Biochemist: The target is a hydrolase from Acidobacteriota, possibly just one domain of it, and the binder is a nanobody, numbered sequentially.

Target: MASKDNNSRRTIAVDFDGVIADYDGYKGVGVLGAPRGDVRDALALLRAEGWKIVIHTTRGHEEVGEYLRSNLIPHDEINSNSDYRTQGPKPVADVYWDDRAVCYSGDARSDIDRIRAFRTWSGRE

Starting design: QVQLVESGGGLVQAGGSLRLACIASGRLSDNYAVAWFRQAPGKEREFVAAIFFGTGSEYYGESVKGRFTISRDNAKNTVYLQMNRLKPEDTAVYFCAALEIYVPKSSRRRGFVFWGQGTQVTVSS

Predicted structure:
């Protein structure tokens, strides 16, 4: 893990589409789902407990930044964590909150089955 | 500015109940949540419960789930904490605090912006 620059607070990296905003597949620039009030409230509580909130998204910063401001969604940074100096684009976080994720179980053989069976928002079959 | 005043603390036998009240001197908007914290001597402050005014969402600390219930009476600017099946381990000073959910990026405020003075809860065995 990259060295910490001057604090020990925990960081959550939270996905935008499908966590902060409703999401039913990509529909173009400027087409953003409704904000999820339960997620907004949870982020406010985590921030109050001392967590740093990093938004992790493939969308443009201006578009997401405006959405977060206009919908009053707590956040600290988008796609970066200035508490660390790193070489790659993935922001350092203690937890990644994402609707499309498989947590490594310690056994890749079982995890590959979970990966293969994983369904996204478009995968109702 | 809004002042928060706790009431309803006292001495109670284990297994008993108490209802704490957090009375606000003015109305808090839907950009707020009210939380209860507790602190026993020599220990860190512990999150107990929170209620979010916009969504009505309720959150509970693991040690109190199923025993404590948070609720709001908007007409009286009051948030209640109903504490049932009390244990000696619940002995603490209980504080209510108001959380501003969204804080403008130019502000250095983080976390809870208004705090009560606390009310003692003592649970005897």
């Amino acid at each position: 893990m990259a060295s910490k620059d001057n604090n020990s607070r925990r960081t959550i990296a939270v996905d935008f589409d499908g966590v902060i905003a409703d999401y039913d597949g990509y529909k173009g620039v400027g087409v953003l789902g409704a904000p999820r009030g339960d997620v907004r409230d949870a982020l406010a509580l985590l921030r109050a407990e001392g967590w740093k909130i990093v938004i992790h998204t493939t969308r443009g910063h201006e578009e997401v930044g405006e959405y977060l401001r206009s919908n009053l969604i707590p956040h600290d940074e988008i796609n970066s964590n200035s508490d660390y100096r790193t070489q790659g684009p993935k922001p350092v976080a203690d937890v990644y909150w994402d609707d499309r994720a498989v947590c490594y179980s310690g056994d890749a053989r079982s995890d590959i089955d979970r990966i293969r069976a994983f369904r996204t928002w478009s995968g109702r079959e | 500015q809004v002042q928060l005043v706790e009431s309803g603390g006292g001495l109670v036998q284990a297994g008993g109940s108490l209802r704490l009240a957090c009375i606000a001197s003015g109305r808090l908007s839907d950009n707020y949540a009210v939380a209860w914290f507790r602190q026993a001597p020599g220990k860190e402050r512990e999150f107990v419960a929170a209620i979010f005014f916009g969504t009505g969402s309720e959150y509970y600390g693991e040690s109190v789930k199923g025993r404590f219930t948070i609720s709001r009476d908007n007409a009286k600017n009051t948030v209640y904490l109903q504490m049932n099946r009390l244990k000696p381990e619940d002995t603490a000073v209980y504080f209510c605090a108001a959380l501003e959910i969204y804080v403008p990026k130019s502000s250095r405020r983080r976390g809870f912006v208004f705090w009560g003075q606390g009310t003692q809860v003592t649970v005897s065995s």

How does it sit?

Structural biologist: Mostly against a target helix. The binder's F47, F52, T55 and Y59 gather around the target's D41 and L45, while its CDR3 covers A44 and A48 and extends Y102 toward L72 and I73. All structures and outcomes here are computed predictions, not measurements.

Biochemist: Round one pairs L99→E with G111→S in CDR3. L99 rests on the target's A44 and A48; G111 grazes A48. How does the variant fare against the start, our first baseline?

Structural biologist: It is predicted to fare worse, with no reliable placement. A charge against small nonpolar residues is a plausible cause, but either swap could be responsible.

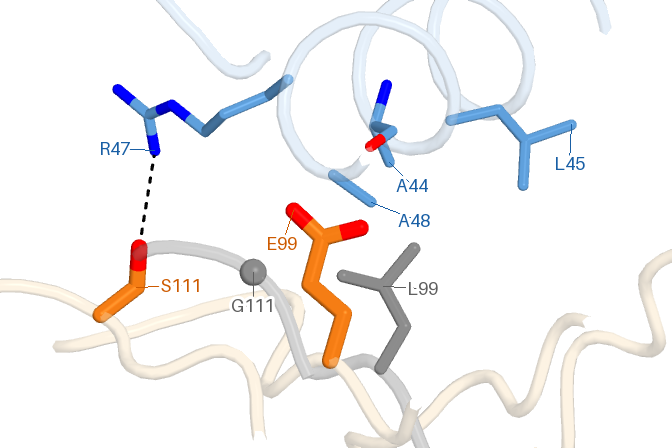
L99→E and G111→S near the target's A44, L45, R47 and A48, with old side chains gray, new ones orange and target residues blue. The close-ups each come from a single predicted structure, whose polar contacts are dashed; the discussion ignores those that don't recur across predictions.

Biochemist: CDR3's I101 lies against the target's R40 and A44. Does I101→V weaken binding?

Structural biologist: No, predicted binding is about unchanged. Valine keeps both contacts, so isoleucine's extra carbon seems dispensable.

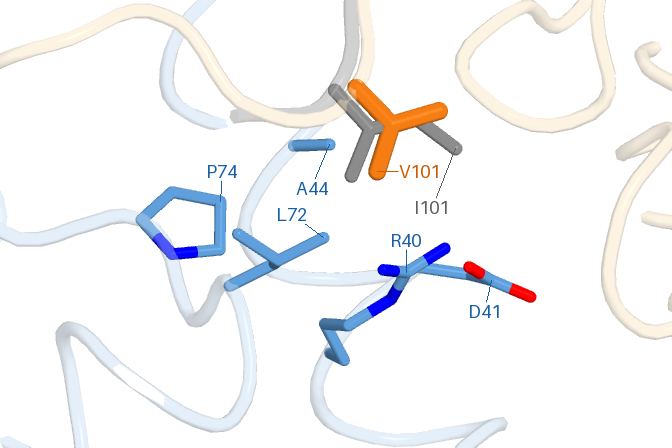
I101→V beside the target's R40, D41, A44, L72 and P74.

Biochemist: In CDR2, Y59 hydrogen-bonds to the backbone of the target's D38 and touches A42 and L45. Does Y59→L strengthen binding?

Structural biologist: No, modelled binding weakens and the pose becomes uncertain. Leucine lacks both ring and hydroxyl, and probably cannot replace that mix of packing and hydrogen bonding.

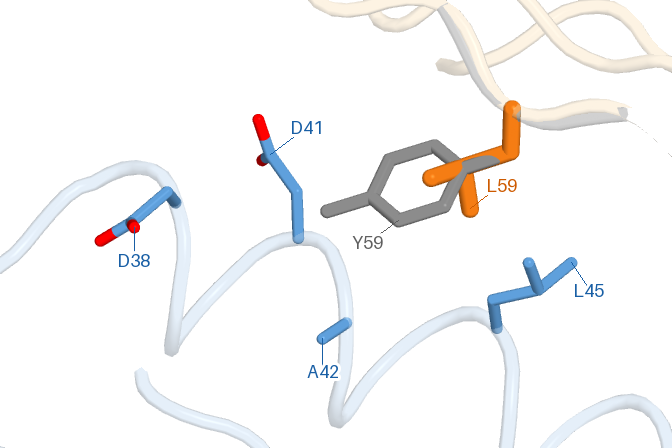
Y59→L laid onto the earlier pose, with the target's D38, D41, A42 and L45.

Biochemist: Now I101→V comes with K105→I and S106→T, at CDR3 positions lacking steady contacts. Do they damage binding?

Structural biologist: They don't; predicted binding is stable. V101 keeps its contacts, I105 meets the target's D76, and the V103 backbone hydrogen-bonds to the target's R47. Those additions bring no evident gain, so the baseline stays.

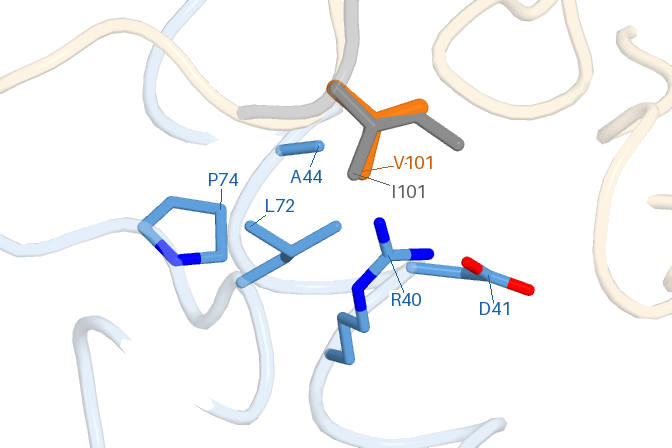
I101→V beside the target's R40, D41, A44, L72 and P74.

Biochemist: CDR2's F52 covers the target's D41 and L45, and L99 covers A44 and A48. Do F52→L and L99→M together affect binding?

Structural biologist: They seem to: predicted binding weakens, without a dependable pose. Both positions stay hydrophobic, so shape may matter, though I cannot separate the swaps.

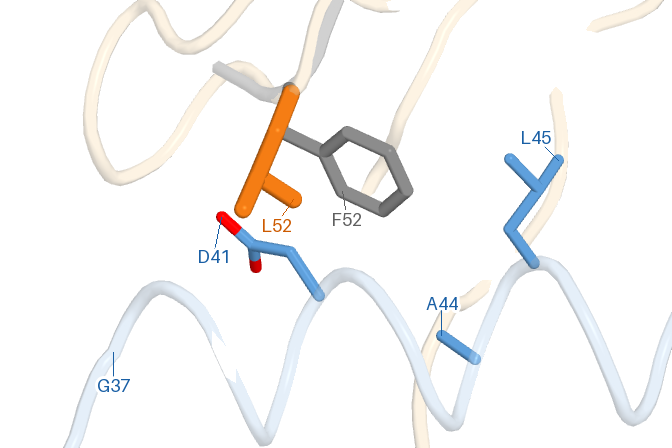
F52→L laid onto the earlier pose, with the target's G37, D41, A44 and L45.

Biochemist: S57, in CDR2, only brushes the target's D41. How does S57→I compare with the baseline?

Structural biologist: It fares better in the prediction and becomes the baseline. Isoleucine reaches the target's D38, probably adding contact surface that serine is too short to supply.

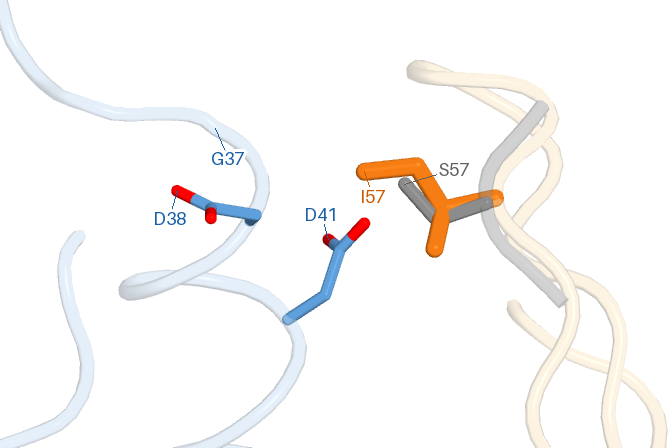
S57→I near the target's G37, D38 and D41.

Biochemist: Next, I57→N replaces that residue against D38, and L99→I replaces a leucine now touching the target's A44, L45 and A48. Is this a weaker binder?

Structural biologist: No, a stronger one by prediction, and both swaps carry forward. N57 hydrogen-bonds to the target's D41, while I99 keeps only A48. The pose shifts: Y59 also bonds to D41, F52 gains A44 and framework F37 meets E49, while Y102 leaves I73 and T55 leaves G37. An amide suits an aspartate partner, but neither swap alone can claim the gain.

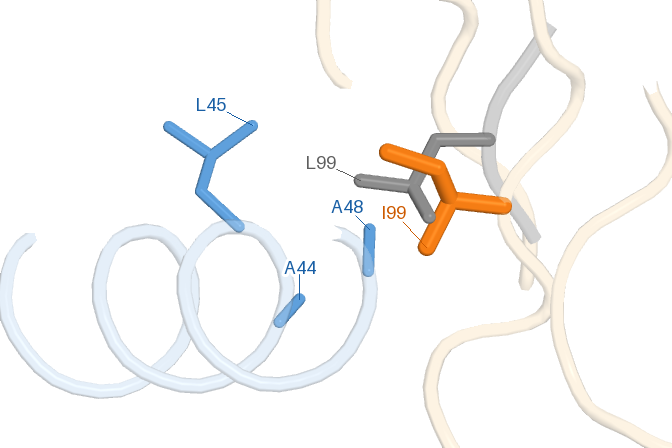
L99→I with the target's A44, L45 and A48.

Biochemist: CDR3's F112 now leans on the target's R47. Does F112→L bring stronger binding?

Structural biologist: No, it roughly matches the baseline in the model and isn't kept. Leucine scarcely reaches R47, and other contacts come and go, suggesting the ring is not essential.

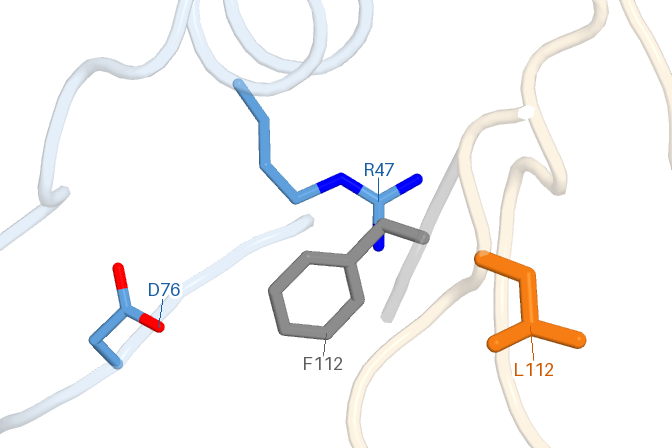
F112→L near the target's R47 and D76.

Biochemist: This round combines A50→E, F52→V and I99→T. CDR2's A50 skims the target's L45, F52 spans D41, A44 and L45, and I99 touches A48. Is binding damaged?

Structural biologist: Yes, predicted binding suffers badly, and no trustworthy pose emerges. Adding charge, removing a ring and introducing a hydroxyl could each disrupt this nonpolar patch.

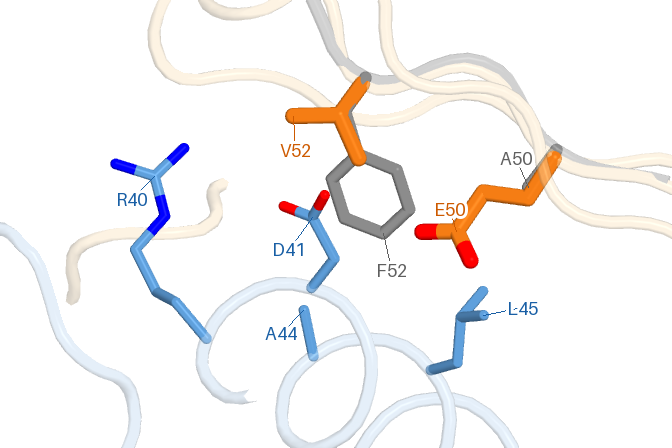
F52→V and A50→E laid onto the earlier pose, with the target's R40, D41, A44 and L45.

Biochemist: Consider K105→P, R108→G and F112→A in CDR3. K105 has no steady partner, and F112 touches the target's R47. R108 hydrogen-bonds to the target backbone at H75 and D76, but sits near the similarly charged R47. Any effect?

Structural biologist: Apparently: predicted binding improves, and all three join the baseline. P105 meets the target's H75, G108 makes no lasting contact, and A112 hardly reaches R47. The E100 backbone bonds to R47, A50 settles against L45 and Y102 regains I73, though T55 loses its bond to D41 and Y59 leaves L45. Less charge repulsion or a reshaped loop might explain it; no swap is isolated.

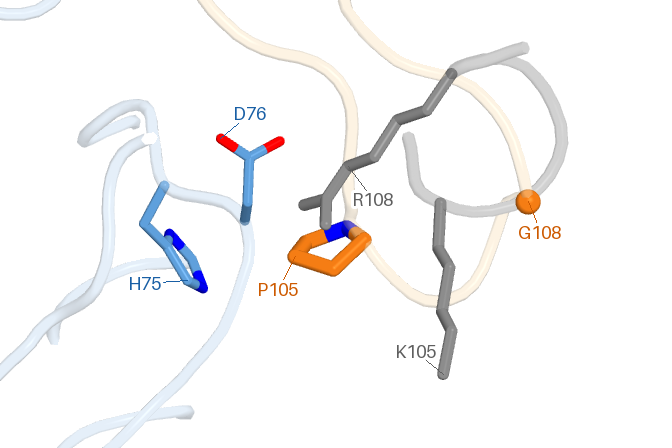
R108→G and K105→P with the target's H75 and D76, the old binder laid onto the new pose.

Biochemist: With A50 against the target's L45, how does A50→W fare?

Structural biologist: Worse, the model says. Tryptophan touches L45 and A48, but the pose shifts. Despite new CDR1 contacts, F37, F47 and I99 lose their hold on the target's E49, L45 and A48. The ring probably crowds its neighbours off the helix.

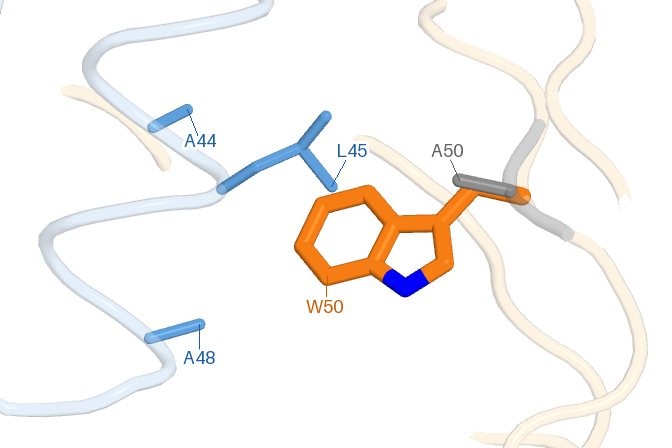
A50→W against the target's A44, L45 and A48.

Biochemist: CDR2's E58 has no steady contact. Does E58→T weaken binding?

Structural biologist: No, computed binding is about the same. Threonine finds no partner either, so the baseline stands.

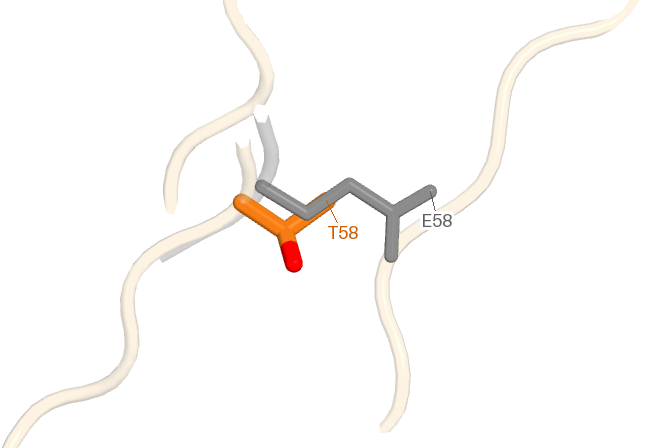
E58→T, with no target residue close enough to draw.

Biochemist: S29, in CDR1, also stays clear of the target. Does S29→D strengthen binding?

Structural biologist: No, the prediction is level with the baseline. Aspartate stays clear too. The binder's R110 loses packing against the target's R47 and a hydrogen bond to W51's backbone, at no apparent cost.

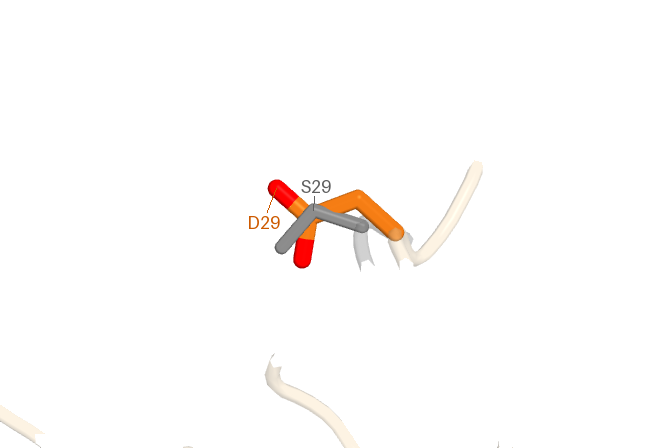
S29→D, with no target residue within drawing range.

Biochemist: What about V34→M in CDR1 together with E58→T? Neither original residue holds the target. Any damage?

Structural biologist: None predicted; binding holds steady, probably because neither replacement engages the target either. They aren't kept.

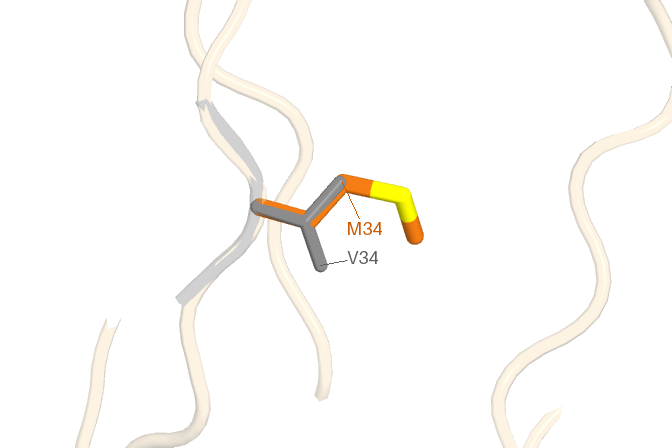
V34→M, with no target residue near enough to show.

Biochemist: CDR3's S107 has no regular target partner. Does S107→A affect binding?

Structural biologist: It doesn't appear to in the model. Alanine also lacks a partner, suggesting the hydroxyl contributes little. The baseline remains.

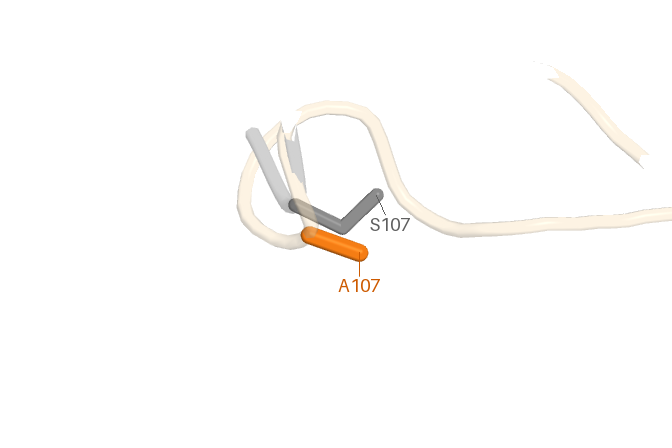
S107→A, with no target residue close enough to appear.

Biochemist: V113, in CDR3, sits against the target's A48. How does V113→L fare?

Structural biologist: It is expected to bind less well. Leucine still touches A48, but the E100 backbone loses its hydrogen bond to the target's R47. The longer side chain may nudge the loop out of place.

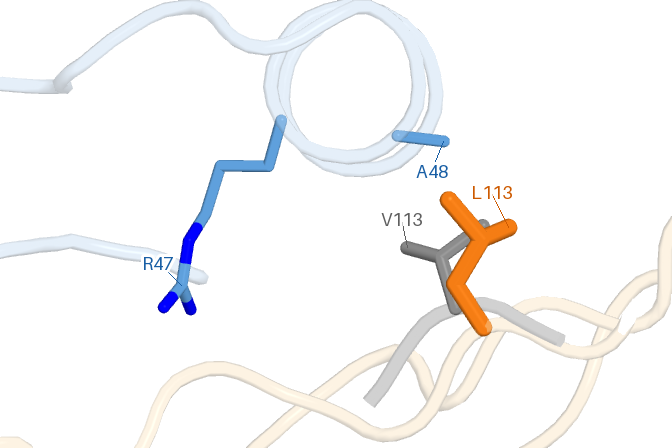
V113→L beside the target's R47 and A48.

Biochemist: Which design is best overall?

Structural biologist: The one carrying S57→N, L99→I, K105→P, R108→G and F112→A. It is predicted to bind far better than the start, with moderate confidence in its interface.

Final design: QVQLVESGGGLVQAGGSLRLACIASGRLSDNYAVAWFRQAPGKEREFVAAIFFGTGNEYYGESVKGRFTISRDNAKNTVYLQMNRLKPEDTAVYFCAAIEIYVPPSSGRRGAVFWGQGTQVTVSS

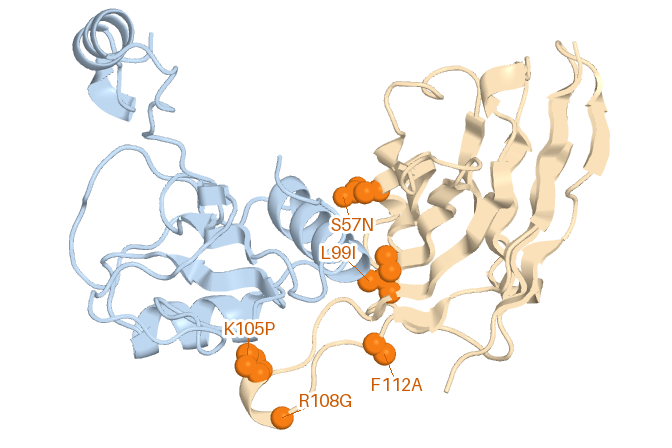
The final complex, with the target pale blue, the binder pale orange and side chains differing from the start as orange spheres.

Biochemist: So what does this target want?

Structural biologist: The predictions favor closely fitted nonpolar cover for its A44, L45 and A48: aromatic F47 and F52, small A50, and branched I99 and V113, with isoleucine or valine at binder position 101. Its D41 suits hydrogen-bond donors such as N57 and Y59. Its R47 takes hydrogen bonds from the CDR3 backbone at E100 and G111, while the binder's Y102 and P105 cover its L72, I73 and H75.

They disfavor extra bulk at binder positions 50 and 113 and leucine at 59. Less certainly, since those swaps come in groups, avoid shrinking F52 or putting charged or polar groups at 50 and 99. Positive charge near the target's R47 deserves caution, although the binder's R110 remains there, salt-bridged to the target's D76.